User: A phenylalanine on one of the target's helices meets the CDR3 loop of my nanobody. The target is a bacterial DsrE family protein.

Target: MDETKKYLYLVTHGVESPERSASPFFLATTAALMDHESTMVFTATASGLLKKGVAETIRMKTGGDGATLDFFINQAREAGVRFYVCAPSLDLVGCTVEDLIEIDGVVGGTALNEMAGEADVVISF

Starting binder: QVQLVESGGGLVQAGGSLRLSCAASGYTDSLKSMGWFRQAPGKEREGVAAMVLISDRTLYADSVKGRFTISRDKGKNTVYLQMDSLKPEDTATYYCAASRNLVLFYGIDQWGQGTQVTVSS

A model of the two together, with the target as the first chain:
């Protein structure tokens, strides 16, 4: 491949829609395994998926036989996917960064718009 | 159809090593990833290690990093799991899996029959 592309994945659904939680990690991991820059930004209620202890309780029926969401998150991280959380998402779900697993940073609306403007591909879930 | 045949399981003492193999045969041209899951009695099946077949890129569960190594024969659809520094917690039935997806753990197309690994203390 001639060029590394920047993929940005916006995640908008949290623990209230557990059946939607695996696909963004699948596609973001796929982009990283294709040797692209892959970034996930957790907006709205989605930061709740990253609370310590939560992903282990979410079992994926469509993503694998018996796998829990934490396995998908760990595979994304090992593949090099970067994780950012929108500051308003933390307020919405009522948690702080210290309540979350390790992430790459917190962004506001300006930073998110800049990331999207620099991305080659933006996919919203 | 794809068929997966595992071998190499057995009984080993803690601290020991085992090497599992999985040979894929049949219509294998569409496979993009292969790897290993395990299931201990009374527990849910969990992913262990995966390999992207076109690039040999590897992914591991946190619980086995640094102790297990997935590898394969170049040009063949046979993958291996080298398991070193084994612990009693690694006791499980180990299943080979294959997928048309780059990410093995999303949409498994074929499972093997399983091979038992027992690690005594």
């Amino acid at each position: 491949m001639d060029e590394t592309k920047k993929y940005l994945y916006l995640v908008t659904h949290g623990v209230e829609s557990p059946e939607r939680s695996a696909s963004p990690f699948f596609l973001a991991t796929t982009a990283a395994l294709m040797d692209h820059e892959s970034t996930m930004v957790f907006t709205a209620t989605a930061s709740g998926l990253l609370k310590k202890g939560v992903a282990e309780t979410i079992r994926m029926k469509t993503g694998g036989d018996g796998a829990t969401l934490d396995f998908f998150i760990n595979q994304a991280r090992e593949a090099g996917v970067r994780f950012y959380v929108c500051a308003p998402s933390l307020d919405l779900v009522g948690c702080t960064v210290e309540d979350l697993i390790e992430i790459d940073g917190v962004v506001g609306g300006t930073a998110l718009n800049e990331m999207a403007g620099e991305a080659d591909v933006v996919i919203s879930f | 159809q794809v068929q997966l045949v595992e071998s190499g399981g057995g009984l080993v003492q803690a601290g020991g090593s085992l090497r599992l193999s999985c040979a894929a045969s049949g219509y294998t041209d569409s496979l993009k990833s292969m790897g290993w899951f395990r299931q201990a009695p009374g527990k849910e099946r969990e992913g262990v290690a995966a390999m992207v077949l076109i690039s040999d890129r590897t992914l591991y569960a946190d619980s086995v990093k640094g102790r297990f190594t997935i590898s394969r024969d170049k040009g063949k659809n046979t993958v291996y799991l080298q398991m070193d520094s084994l612990k009693p917690e690694d006791t499980a039935t180990y299943y080979c899996a294959a997928s048309r997806n780059l990410v093995l753990f999303y949409g498994i197309d074929q499972w093997g029959q399983g091979t038992q690994v027992t690690v005594s203390s």

What does the site look like?

Model: That phenylalanine is F26, numbering each chain sequentially, with no antibody scheme. It belongs to a helical, largely hydrophobic patch with the target's L33, F71 and F72, flanked by its acidic D35 and E78. The binder's CDR2 and CDR3 cover the patch, and its framework adds salt bridges. All structures and outcomes here come from computation, not experiment.

User: I'm thinking about R57Y/L59T/L102S for the binder. Worth it?

Model: R57 forms a salt bridge with the target's D35, hydrogen-bonds to the backbone of A32 and A79, and rests on L33 and A79. L59 lies against the target's L33, E78 and A79, while L102 grazes T30, L33 and M34. Probably not; binding is predicted to fall. No reliable pose emerges. Losing both a charge and hydrophobic surface could explain it, but the substitutions can't be separated.

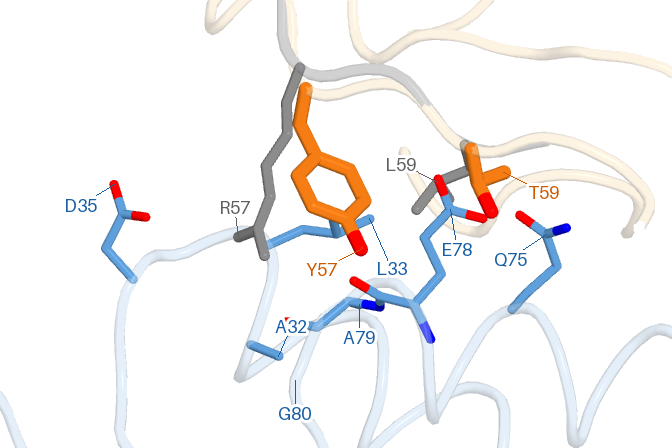
R57Y and L59T, laid onto the parent's pose near the target's L33, D35, E78 and A79, with old side chains gray, new ones orange and target residues blue. These views use one predicted model apiece and draw its polar contacts as dashes; the discussion ignores those that don't recur across predictions.

User: Does N101G leave the target bound more firmly than the parent sequence does?

Model: N101, in CDR3, leans on the target's F26. No, less firmly, by prediction. The binder's placement becomes uncertain. Glycine removes that side chain and may also loosen the loop.

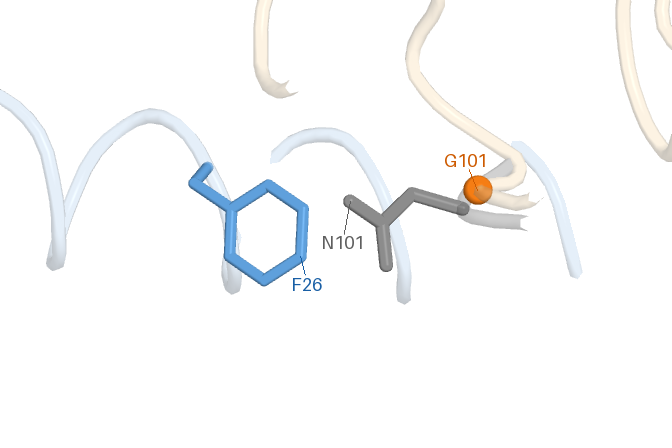
N101G beside the target's F26.

User: Will the target be bound less tightly after I108V?

Model: I108, in CDR3, makes no lasting contact with the target. No, far more tightly in the prediction, so this becomes the parent sequence. V108 makes none either, but the binder's V103 trades the target's F26 for L33, and Y106 gains a hydrogen bond to the F26 backbone. The smaller side chain may let the loop settle differently.

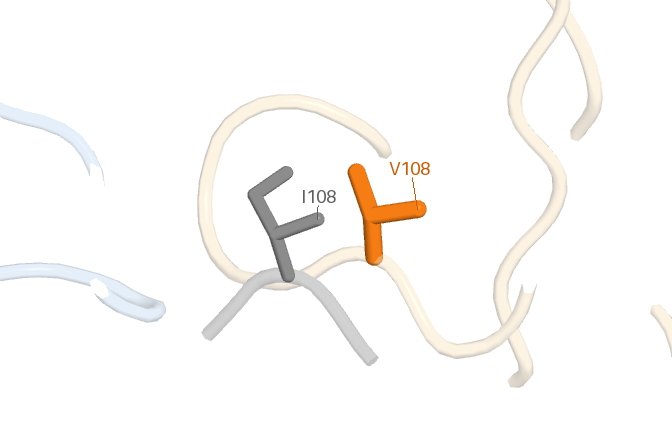
I108V, with no target residue close enough to draw.

User: What's L59K/F105Y likely to do to binding?

Model: L59 covers the target's L33, E78 and A79, and F105 sits against its F71 and Q75. Likely diminish it greatly, with no dependable pose predicted. Both substitutions put polar groups where hydrocarbon met the target, and either could be costly, even with the target's E78 near the lysine.

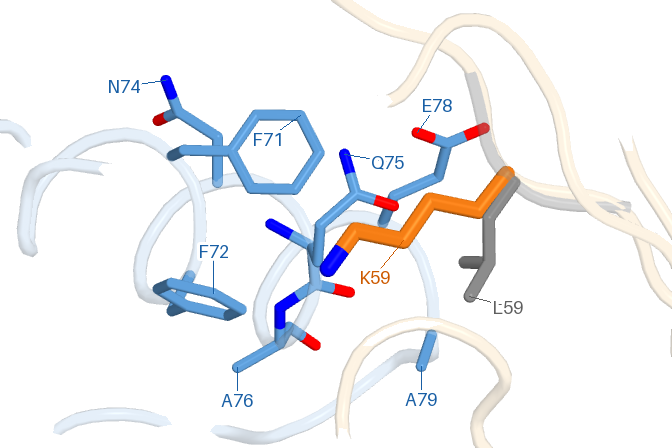
L59K, laid onto the parent's pose near the target's Q75, E78 and A79.

User: Does R57I/Y106A improve complementarity at the interface?

Model: R57 holds the target's D35, L33 and the backbone of A32 and A79. Y106 touches the target's F26, T62 and F72, besides its backbone hydrogen bond. No, predicted binding worsens sharply. The complex can't be modelled with confidence. Isoleucine cannot supply arginine's polar bonds and alanine has little reach, but their shares are unknown.

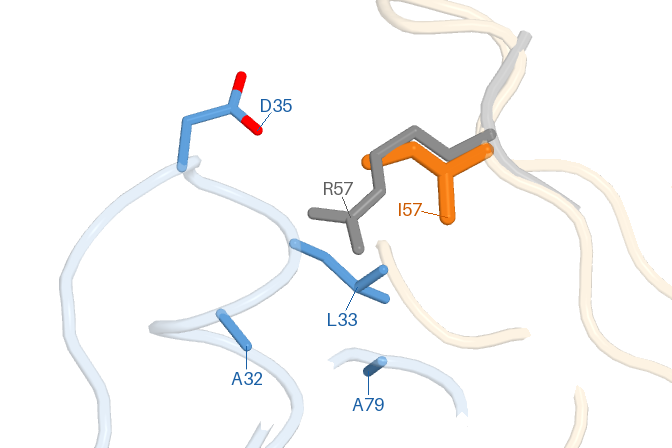
R57I, laid onto the parent's pose near the target's A32, L33, D35 and A79.

User: Would Y106G/G107F be worth making?

Model: Y106 lies on the target's F26, T62 and F72, while G107 only brushes its G63. Probably not; weaker binding is expected. F107 takes over the contacts with F26 and T62, and G106 forms a backbone hydrogen bond with G63. However, the binder's Y60 and D62 lose hydrogen bonds to the target's Q75 and N74, and D62 ends up near the like-charged E78. Moving the ring along the loop seems to shift the whole binder.

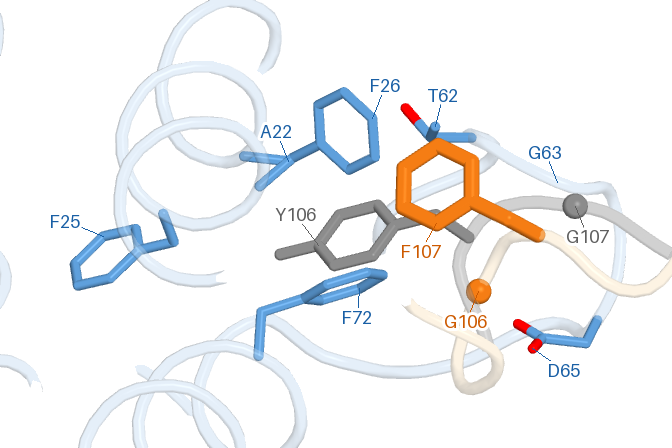
Y106G and G107F near the target's F26, T62, G63 and F72.

User: I'm curious whether T58A/Y106H holds the target more firmly than the parent sequence.

Model: T58 has just a glancing contact with the target's E78, and Y106 sits among its F26, T62 and F72. No, much less firmly, the prediction says. No convincing pose appears. Histidine may suit those phenylalanines poorly, or T58 may support CDR2; the contacts don't settle it.

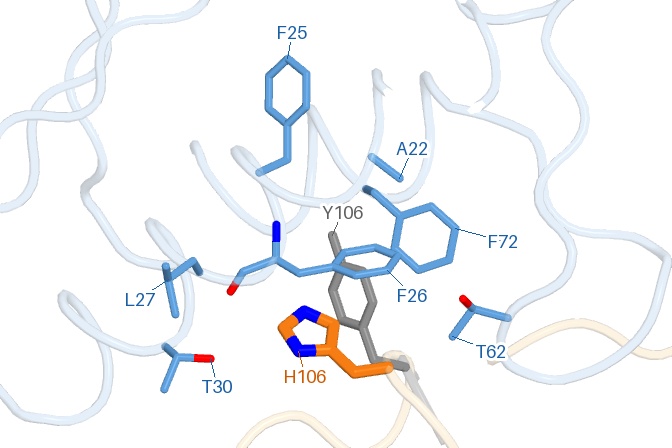
Y106H near the target's F26, T62 and F72.

User: Will binding be looser after R57A/T58I?

Model: R57 links the target's D35 to the backbone of A32 and A79, and T58 skims its E78. Yes, far looser by prediction, with no trustworthy pose. Every candidate lacking R57 has fared worse so far, suggesting its polar network matters, though it has never changed alone.

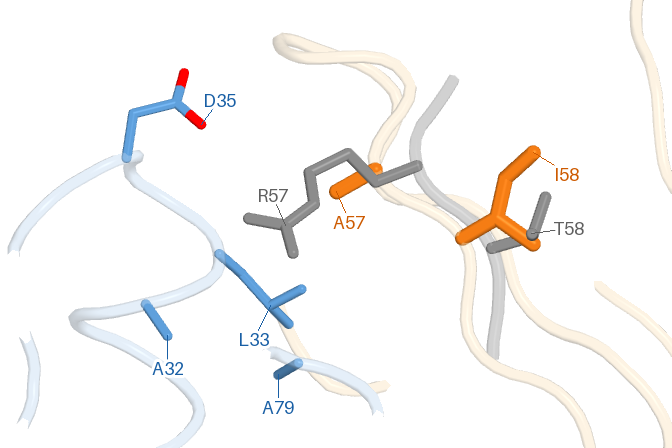
R57A and T58I near the target's A32, L33, D35 and A79.

User: What should I expect from S55N/Y106F?

Model: S55, in CDR2, has no stable target contact. Y106 touches the target's F26, T62 and F72 and bonds to the F26 backbone. Likely nothing: predicted binding is about the same, so the parent sequence stays. N55 hydrogen-bonds to the target's D35 and L33 backbone. F106 gives up the hydrogen bond and lies against F25, F26 and F72, while the binder's L102 picks up M34. Gains and losses may cancel, or both may be small.

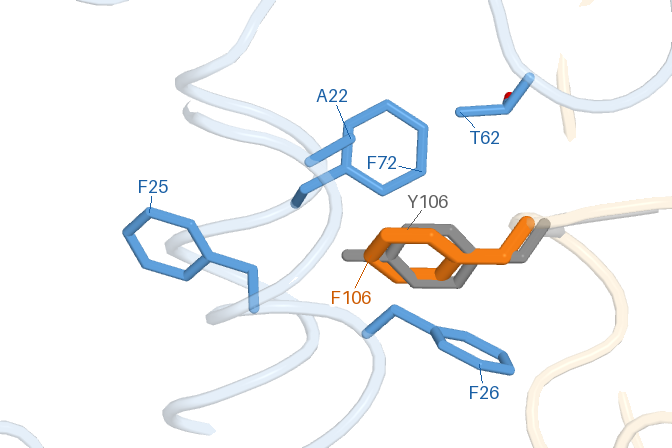
Y106F near the target's F25, F26 and F72.

User: Does V103F/Y106F make for a better fit?

Model: V103 touches the target's T29 and L33, and Y106 its F26, T62 and F72. Yes, modelled binding improves, and this is the new parent sequence. F103 keeps valine's contacts and extends to the target's F26, F72 and Q75. F106 meets A22, F26, T62 and F72, and L102 again gains M34. A ring spanning the hydrophobic patch plausibly helps, although V103F isn't tested alone.

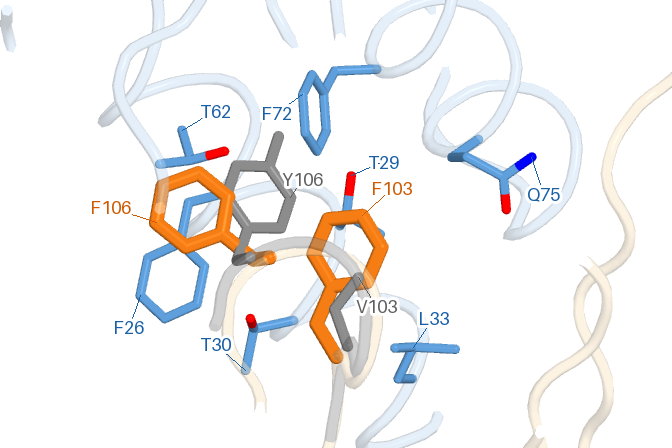
V103F and Y106F near the target's F26, T29, L33, F72 and Q75.

User: How about S55D/L59R/F103W? Worth it?

Model: S55 has no regular partner, L59 rests on the target's L33, E78 and A79, and F103 spans its F26, T29, L33, F72 and Q75. Probably not; a steep fall in binding is predicted. The pose is unresolved. Aspartate could repel the target's D35, arginine puts charge on a mostly nonpolar spot, and tryptophan may be too large.

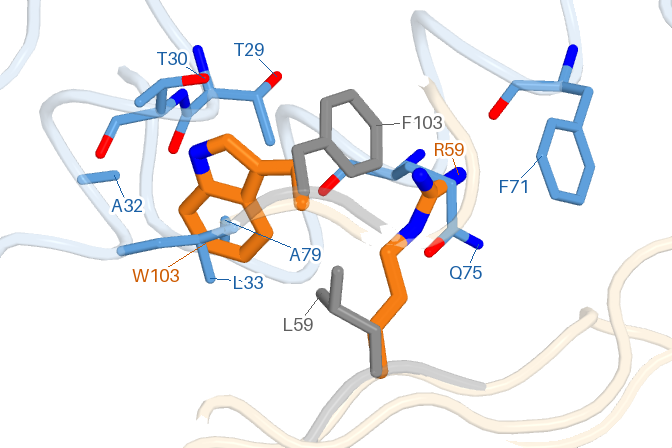
F103W and L59R, laid onto the parent's pose near the target's T29, L33, Q75 and A79.

User: Is the target held more firmly with S55N/L102V/F106T than with the parent sequence?

Model: S55 lacks a steady contact, L102 touches the target's L33 and M34, and F106 its A22, F26, T62 and F72. Yes, more firmly in the prediction, making this the parent sequence. N55 again bonds to the target's D35 and L33 backbone, V102 sits on T30 and L33, and T106 touches only F26. A ring at 106 therefore looks dispensable here. The added hydrogen bonds may help, but no single substitution can take the credit.

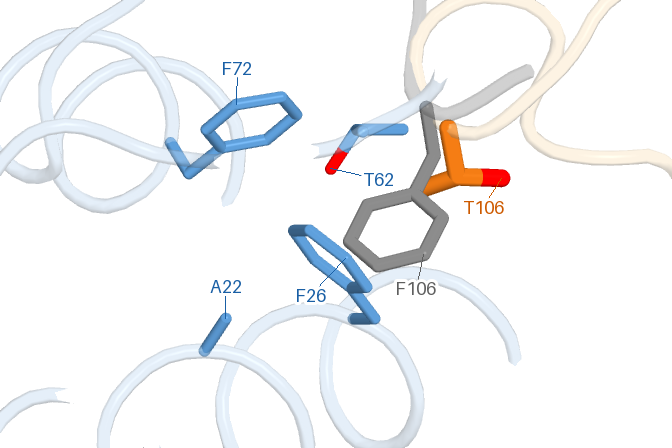
F106T near the target's A22, F26, T62 and F72.

User: Will the target be bound less tightly after F103L?

Model: F103 contacts the target's F26, T29, L33, F72 and Q75. Yes, much less tightly, as computed. Leucine keeps all but F72. The binder's T106 picks up F72 and R57 moves against D35, but its E44 loses the salt bridge to the target's R59 and a hydrogen bond to G66, and Y60 loses its bond to Q75. The ring's reach apparently helps seat the framework too.

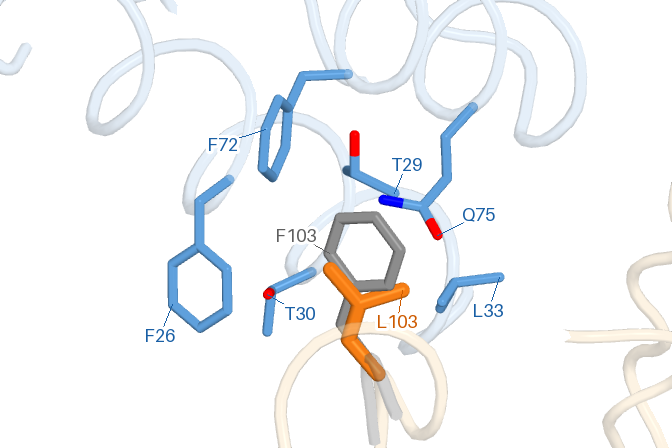
F103L near the target's F26, T29, L33, F72 and Q75.

User: What's L59F/F103I/F105N likely to do?

Model: L59 meets the target's L33, E78 and A79, F103 stretches from its L33 to F72, and F105 lies on F71 and Q75. Likely diminish binding severely; the prediction finds no secure pose. Stripping both CDR3 rings probably leaves the patch poorly covered, and the bulkier residue at 59 may crowd its spot.

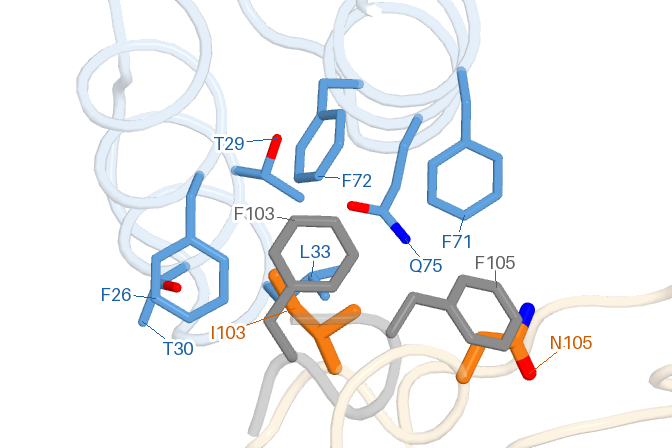
F103I and F105N near the target's F26, L33, F71, F72 and Q75.

User: Does N55Y/R57E/F103Y improve complementarity?

Model: N55 and R57 both bond to the target's D35 and nearby backbone, while F103 fills the space between its F26, L33 and F72. No, predicted binding worsens greatly, and the pose is uncertain. Glutamate would face D35 with a like charge, though either tyrosine could also contribute.

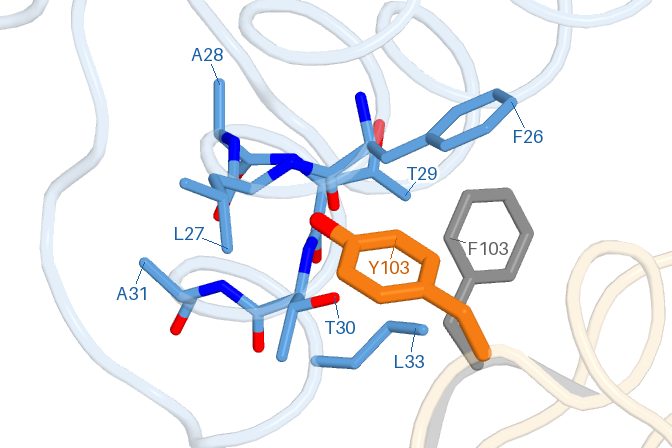
F103Y, laid onto the parent's pose near the target's F26, T29, T30 and L33.

User: I'm thinking about F105L. Worth it?

Model: F105 lies against the target's F71 and Q75. Probably not; binding is predicted to drop sharply. Leucine retains F71 but loses Q75, and the binder's F103 loses the target's F72. The flat ring probably both covers that helix and steadies its neighbour.

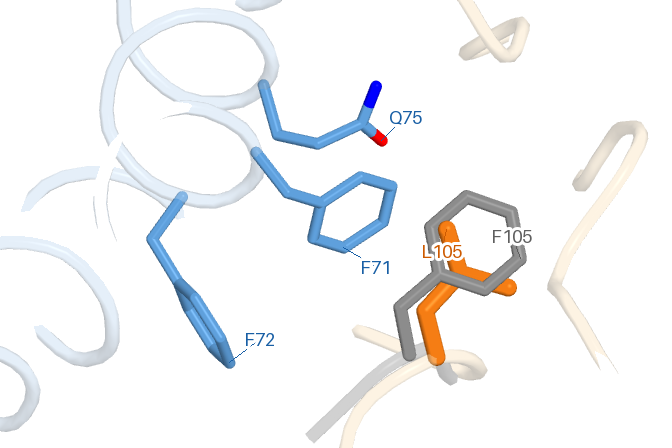
F105L near the target's F71, F72 and Q75.

User: Which design comes out best, and what does this target want?

Model: The best carries S55N/L102V/V103F/Y106T/I108V. It is predicted to bind far better than the start, with a confidently modelled interface.

Final binder: QVQLVESGGGLVQAGGSLRLSCAASGYTDSLKSMGWFRQAPGKEREGVAAMVLINDRTLYADSVKGRFTISRDKGKNTVYLQMDSLKPEDTATYYCAASRNVFLFTGVDQWGQGTQVTVSS

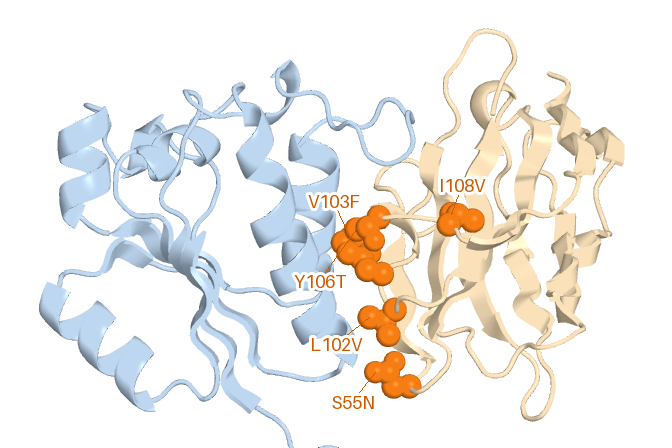
The final complex, with the target pale blue, the binder pale orange and the side chains that differ from the start as orange spheres.

The predictions favor phenylalanine at binder positions 103 and 105, covering the target's F26, L33, F71, F72 and Q75; leucine falls well short at either. They also favor valine at 108, apparently for the loop's shape, and asparagine over glycine at 101. Smaller side chains can serve at 102 and 106.

In CDR2, they favor R57 and N55 as partners for the target's D35 and nearby backbone, and nonpolar L59 against L33 and A79, though that evidence comes from combined substitutions. The framework's E44 and K65 pair with the target's R59 and E78, while its Y60 and D62 bond to Q75 and N74. The predictions argue against acids facing D35, polar or charged residues at binder position 59, and moving a ring from 106 to 107.